# Nanobody design against a bacterial acyl carrier protein

A serine at the start of a helix is the landmark of this site on bacterial acyl carrier protein, where it normally carries the phosphopantetheine arm. Beside it runs a hydrophobic helical face, bordered by acidic residues.

Target sequence: MVLEKLKKIISEQFDIDEENITMDSSFQDDLNADSLDLVELIMAIEDEFDLEVDDDEVDKIKTVGDAVEYIQKTTDLE

Starting nanobody (VHH): EVQLVESGGGLVQAGGFLRLSCELRGSWFGGATMAWFRQAPGKEREFVAGMYRTAEYAEFVKGRFTISRDNAKSTVYLQMSSLKPEDTAIYFCARSYVFDGIYREEFVKYWGRGTQVTVSS

Structure prediction before any mutation:
């Protein structure tokens, strides 16, 4: 499942328990991501899901839910 | 396998011109921000120019260099004019991410091998 895999990635990167990560979690506001954190996260997502994020779409991904929806739409995964 | 294939470097006299080319192979070019960085001997690698939809330039090279891209050829270019001896460096093509309009080498996903540009007086 996309959300479950994404939670593992985020949990490891930000050292946060997976149970504290929700679809509504904001990368900047709730997870305190800076620009380098966001770059690393995008690279991890691209590697995990074998996809290439369009740089136009990066700015639209603000929450964990936004990332899940983008991955599902791009990869047809659940 | 992703590759950045640079060409166009060489030796040129001060005041001269060079055009660097870089083809991105094995990754989607149309959605990618492409950049040029350079490194002179004994110095840190520094941003030169970058482009996705609009071009951005480091302050020291504005007016002399022009970045452009050809999506059909998956190729980014750096047209260099009015070259000075201090432009001597290895020039690296990069597939880079950008946040808040800022290019940093830490945001680079793929580096090219680099192409040497040498400007003699």
């Amino acid at each position: 499942m996309v959300l479950e895999k994404l939670k593992k990635i985020i949990s490891e990167q930000f050292d946060i328990d997976e149970e504290n990560i929700t679809m509504d979690s904001s990368f900047q506001d709730d997870l305190n991501a800076d620009s380098l954190d966001l770059v690393e996260l995008i690279m991890a997502i691209e590697d995990e899901f074998d996809l290439e994020v369009d740089d136009d779409e990066v700015d639209k991904i603000k929450t964990v839910g936004d990332a899940v929806e983008y991955i599902q739409k791009t990869t047809d995964l659940e | 396998e992703v590759q950045l294939v640079e060409s166009g470097g060489g030796l040129v006299q001060a005041g001269g011109f060079l055009r660097l080319s870089c083809e991105l192979r094995g990754s989607w070019f149309g959605g990618a921000t492409m950049a040029w960085f350079r490194q002179a001997p004994g110095k840190e690698r520094e941003f030169v120019a970058g482009m996705y939809r609009t071009a951005e330039y480091a302050e020291f090279v504005k007016g002399r260099f022009t970045i452009s891209r050809d999506n059909a050829k998956s190729t980014v270019y750096l047209q260099m004019s009015s070259l000075k001896p201090e432009d001597t460096a290895i020039y690296f093509c990069a597939r880079s991410y950008v946040f808040d309009g800022i290019y940093r080498e830490e945001f680079v996903k793929y580096w090219g091998r680099g192409t040497q540009v040498t400007v003699s007086s």

All structures here are models, and every effect on binding is predicted from them rather than measured. Residues are numbered sequentially along each chain, not by an antibody scheme. Each mutant is made from and compared with the template, the best design so far, which is initially the starting nanobody.

1. What does Y52E do in CDR2? It is computed to be strongly unfavorable. The binder's Tyr52 hydrogen-bonds to target Asp54 and Asp56 and rests against Asp55 and Asp56. The mutant cannot be placed reliably, plausibly because these aspartates repel glutamate.

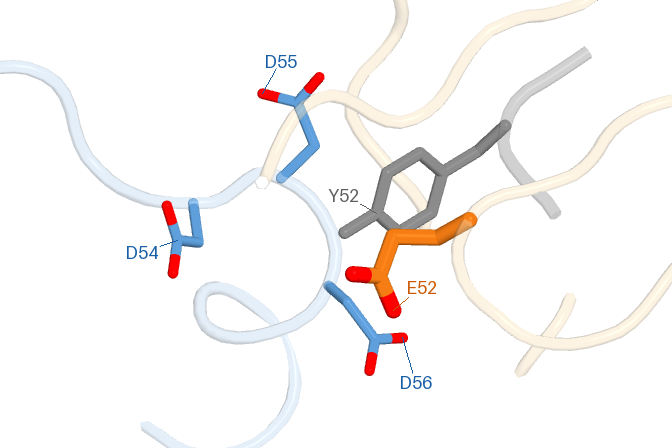
Y52E beside target Asp54, Asp55 and Asp56, with the old side chain gray, the new one orange and target residues blue. The close-ups each come from a single predicted structure, whose polar contacts are dashed; the text counts only contacts that most of the models share.

2. How does Y52I/F107Q fare? It is expected to be a much weaker binder. Isoleucine cannot supply the tyrosine's hydrogen bonds, and glutamine replaces a CDR3 ring lying on target Ser35, Leu36 and Val39. No dependable pose emerges, and either loss could be responsible.

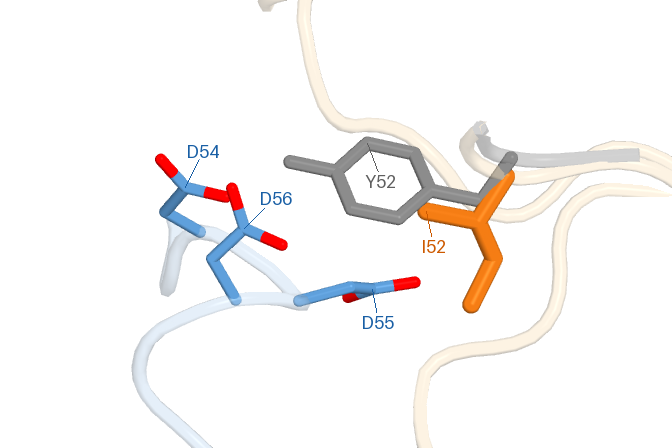
Y52I, laid onto the template's pose, near target Asp54, Asp55 and Asp56.

3. What follows from S27H/T33H in CDR1? The pair is expected to reduce affinity. In the template, Ser27 hydrogen-bonds to target Glu52, while Thr33 bonds to target Asp55, partly through backbone. Bulkier histidines may not reproduce these bonds, but their placement is uncertain.

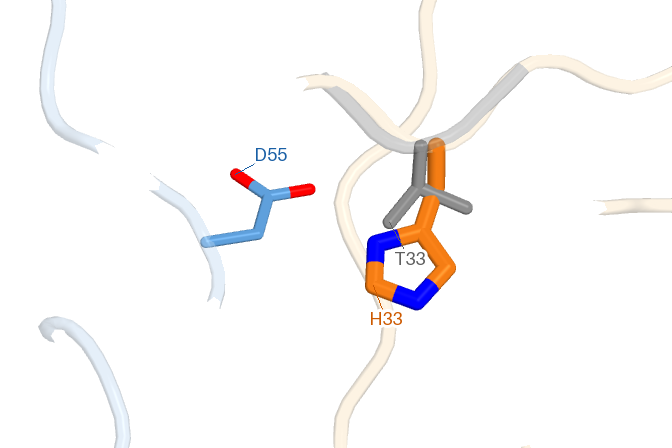
T33H next to target Asp55.

4. Does the added methyl group of G31A matter? It is computed to be unfavorable. Gly31 in CDR1 shares a backbone-to-backbone hydrogen bond with target Asp55. The mutant has no trustworthy pose, but such a close approach may depend on glycine's small size or flexibility.

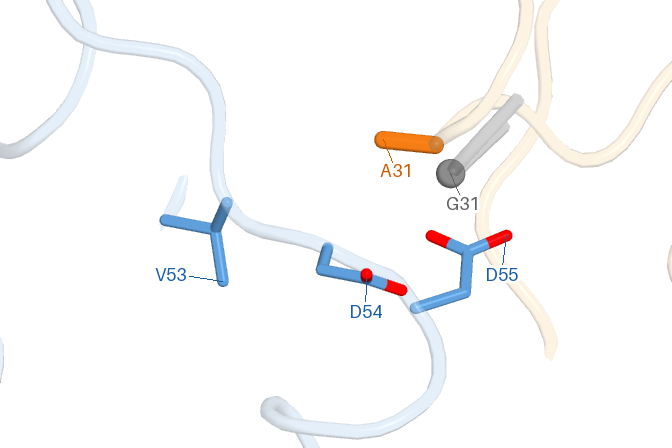
G31A alongside target Val53, Asp54 and Asp55.

5. What about the opposite charges of G31K/Y52D? They are expected to reduce affinity sharply, and the binding geometry is unresolved. Lysine might seem suited to an acidic target, but it replaces the closely fitted glycine. Meanwhile, the new aspartate would face target Asp54 and Asp56, probably exchanging hydrogen bonds for repulsion.

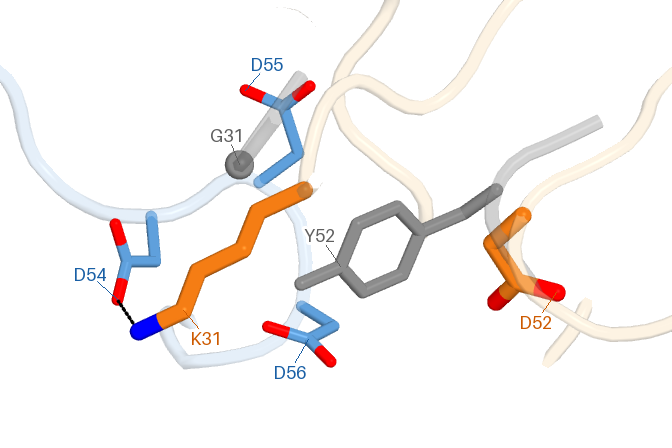
G31K/Y52D with target Asp54, Asp55 and Asp56.

6. How does G31P/Y97H compare with the template? A much weaker binder is expected. Tyr97 in CDR3 covers target Val39, Ile42 and Met43 and hydrogen-bonds to Glu46. Histidine offers less hydrophobic surface, while proline stiffens CDR1 and removes a backbone NH. Either might explain why the model finds no convincing arrangement.

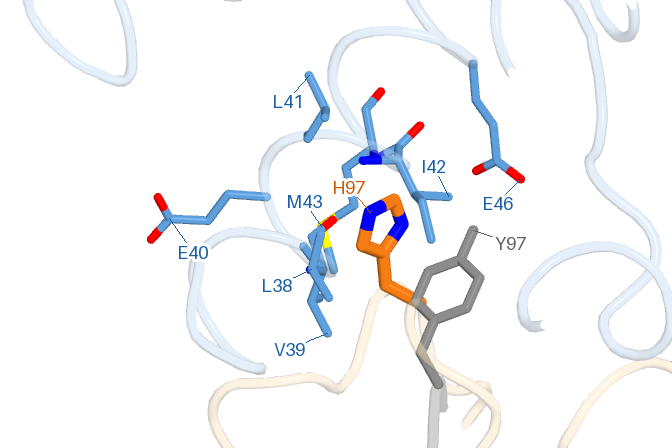
Y97H, laid onto the template's pose, with target Leu38 through Met43 and Glu46.

7. What is the effect of S27F/R53N? It is computed to be unfavorable. Phenylalanine leans on target Glu52 in place of serine's hydrogen bond. In CDR2, asparagine only grazes target Asp56, with which Arg53 forms a salt bridge. The binder's Trp28 also loses its backbone bond to target Glu52 and its contact with Asp54, and binder Tyr52 loses its bond to that aspartate. The cost may be spread across these losses.

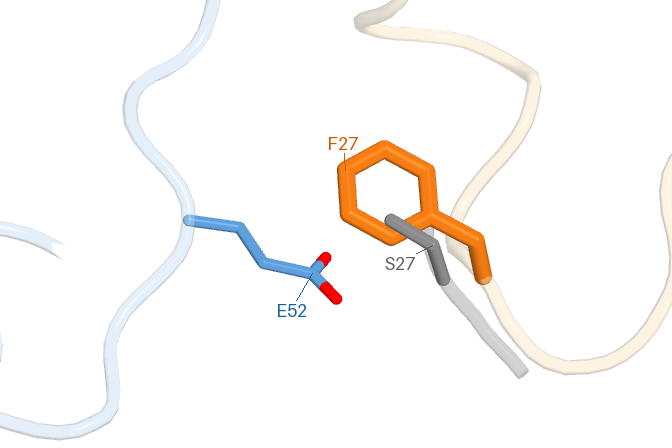
S27F beside target Glu52.

8. What happens with the conservative mutation F107L? Affinity is expected to be greatly reduced. The binder's Phe107 spans target Ser35, Leu36 and Val39, whereas the leucine mutant cannot be positioned with confidence. Hydrophobicity alone seems insufficient, and the broad, flat ring probably matters.

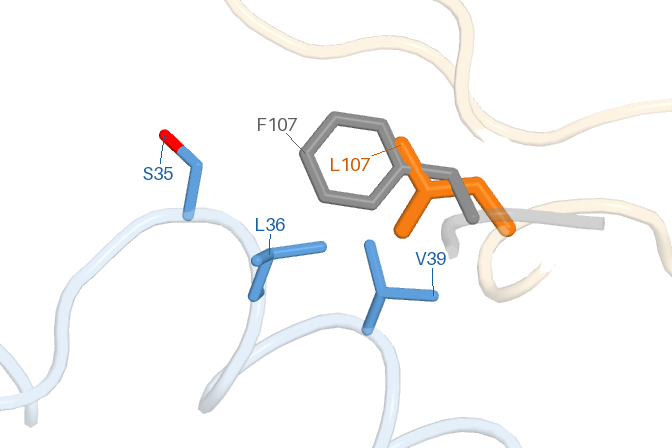
F107L against target Ser35, Leu36 and Val39.

9. How does R53V affect binding? This mutant is expected to be a weaker binder. Its contacts are uncertain, but short, neutral valine cannot replace arginine's salt bridge to target Asp56, a likely source of the penalty.

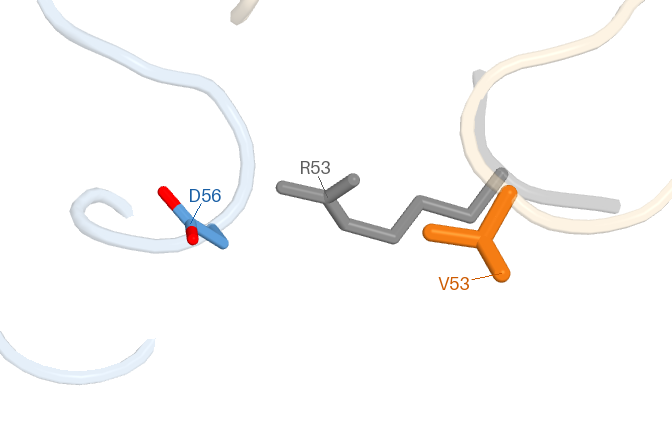
R53V near target Asp56.

10. What does Y97R bring to CDR3? It is computed to be highly unfavorable, with no reliable pose. Arginine could in principle pair with target Glu46, but it presumably substitutes poorly for an aromatic ring on the nonpolar patch of Val39, Ile42 and Met43.

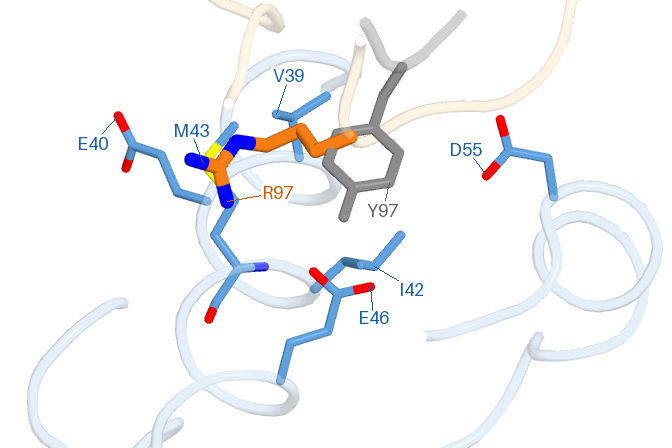
Y97R, laid onto the template's pose, among target Val39, Ile42, Met43, Glu46 and Asp55.

11. Where does S27F/T33D lead? It is expected to reduce affinity substantially. Both mutations remove hydroxyls, from residues that bond to target Glu52 and Asp55 respectively. The complex is poorly defined, though a new carboxylate facing Asp55 is a plausible liability.

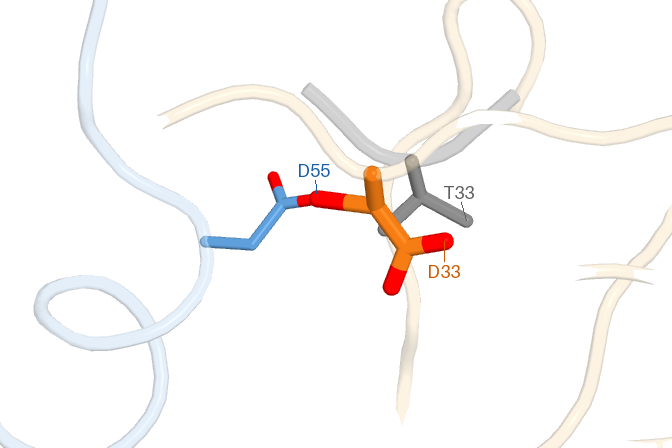
T33D opposite target Asp55.

12. What happens with the conservative mutation K109R? It is expected to enhance affinity. Lys109 in CDR3 lies against target Met43 and forms a salt bridge with Glu46. Arginine keeps both contacts and adds a bridge to target Asp47, probably because its broad guanidinium group can reach both carboxylates. This mutant becomes the template.

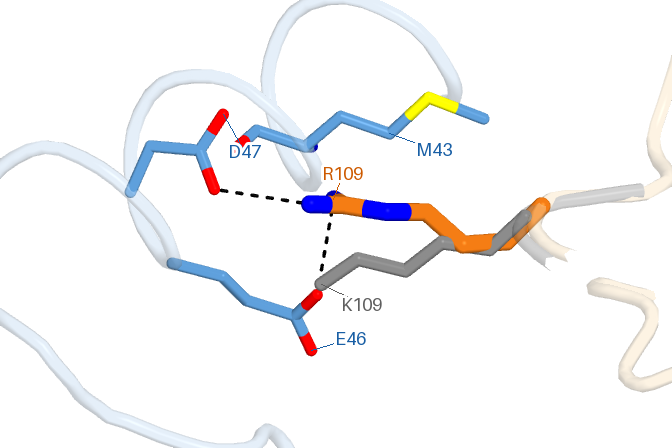
K109R with target Met43, Glu46 and Asp47.

13. How does Y52F/R53Q fare on the new template? It is computed to be unfavorable. Phenylalanine sits against target Asp55 and Asp56 but lacks the hydroxyl that bonds to Asp54. Glutamine gives up the salt bridge to target Asp56 and finds no lasting partner. Both polar losses may contribute.

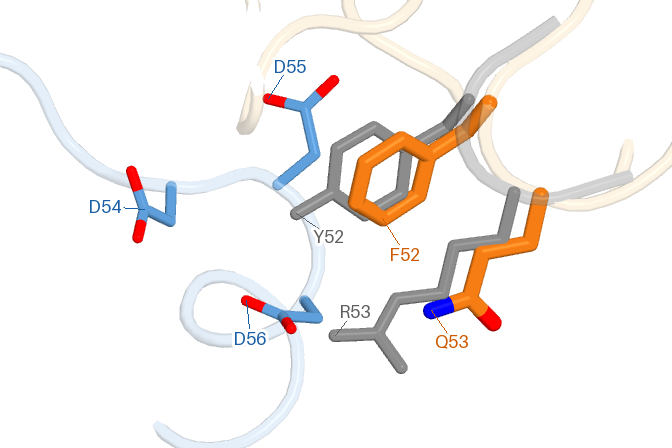
Y52F/R53Q beside target Asp54, Asp55 and Asp56.

14. What comes of S27D/Y52I? The mutant is expected to be a far weaker binder, and its orientation is uncertain. Aspartate would put negative charge where serine bonds to target Glu52, and isoleucine removes the tyrosine that engages target Asp54 and Asp56. Their effects cannot be separated.

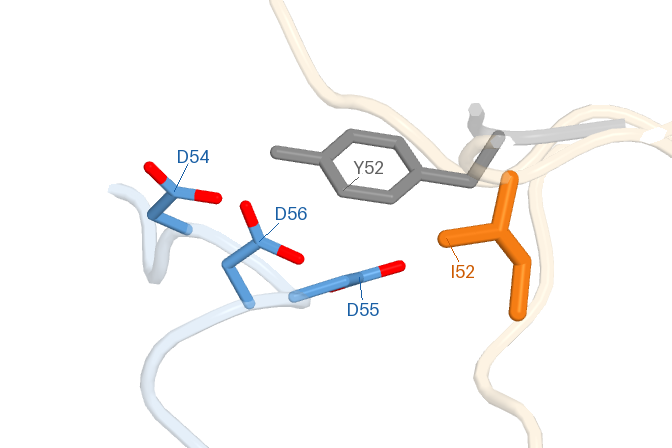
Y52I, superimposed on the template's pose, with target Asp54, Asp55 and Asp56.

15. What does W28S/G31N do in CDR1? Reduced affinity is expected. Serine retains the backbone hydrogen bond to target Glu52 but loses tryptophan's packing against Glu52 and Asp54. Asparagine touches and hydrogen-bonds to target Asp54, replacing glycine's backbone bond to Asp55, while binder Tyr52 loses its own bond to Asp54. The new contacts apparently do not repay the losses.

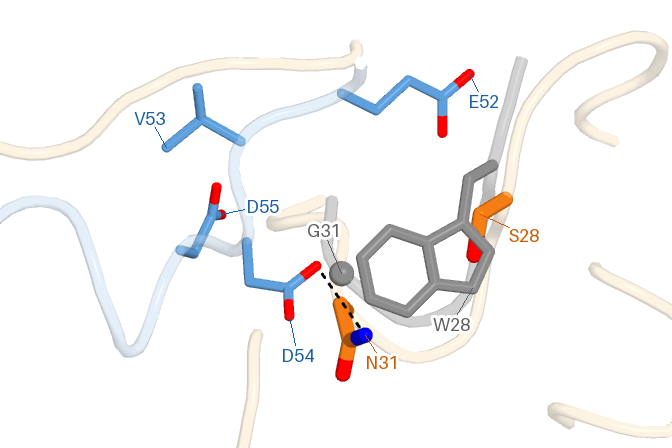
W28S/G31N along target Glu52, Val53, Asp54 and Asp55.

16. How does Y52Q turn out? It is computed to be very unfavorable. Glutamine is neutral and can hydrogen-bond, yet the mutant has no credible pose. This suggests that tyrosine's ring, resting on target Asp56, matters beyond the bond its hydroxyl makes to Asp54.

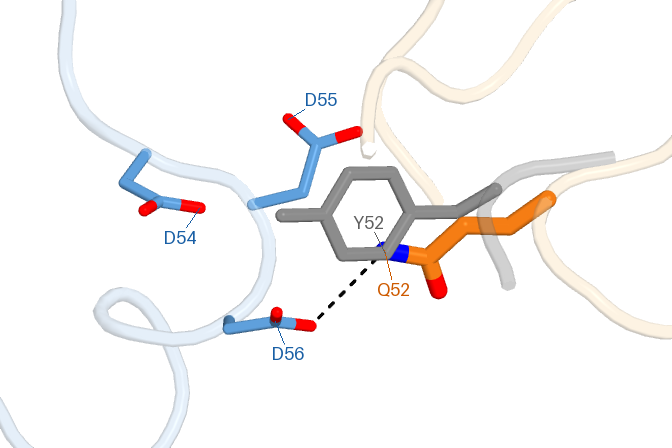
Y52Q facing target Asp54, Asp55 and Asp56.

17. What is the effect of S27Y/E106L? It is expected to enhance affinity greatly. Tyrosine trades serine's hydrogen bond to target Glu52 for one to Glu46 and lies against both glutamates. In CDR3, Glu106 only skims target Leu36 and Val39, whereas leucine settles onto Leu36 and removes a negative charge near an acidic protein. Binder Trp28 gains contact with target Val53, while binder Phe99 loses contact with target Val58. Either mutation or both could supply the gain, and both join the template.

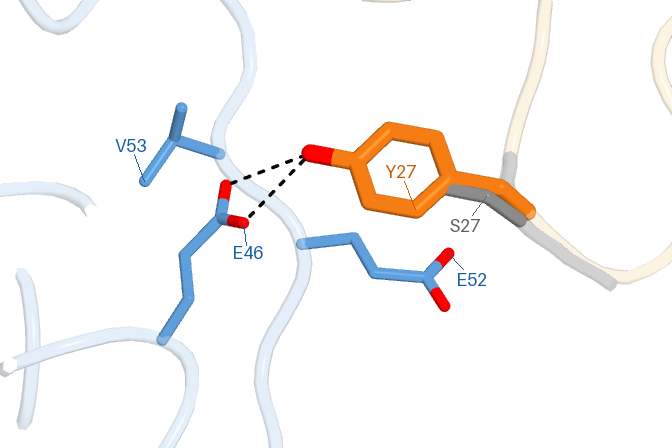
S27Y with target Glu46, Glu52 and Val53.

The best design overall is S27Y/E106L/K109R. It is expected to be a much stronger binder than the starting nanobody, although its interface is modelled with only moderate confidence.

Final sequence: EVQLVESGGGLVQAGGFLRLSCELRGYWFGGATMAWFRQAPGKEREFVAGMYRTAEYAEFVKGRFTISRDNAKSTVYLQMSSLKPEDTAIYFCARSYVFDGIYRELFVRYWGRGTQVTVSS

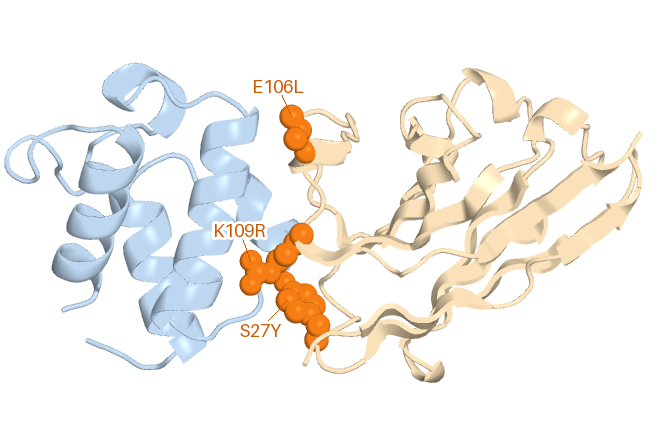
The final complex, with the target pale blue, the binder pale orange and the side chains of S27Y/E106L/K109R as orange spheres.

On the target's hydrophobic face, the predictions favor aromatic CDR3 residues. Binder Tyr97 covers target Val39, Ile42 and Met43, and binder Phe107 covers target Ser35, Leu36 and Val39. The binder's Phe99 shares this face but is untested.

Along the acidic border, they favor hydrogen-bond donors and well-placed positive charges. On the binder, these are Tyr52 with its ring and hydroxyl, Arg53 facing target Asp56, and Arg109 bridging target Glu46 and Asp47. Binder Arg95, also untested, pairs with target Asp55. In CDR1, they favor keeping Gly31, and probably Trp28 and Thr33, which change only alongside other mutations. The binder's Tyr27 and Leu106 are supported as a pair.

The predictions argue against placing carboxylates opposite the target's aspartates, enlarging binder Gly31, or trading the interface's aromatic rings for aliphatic, polar or even positively charged side chains.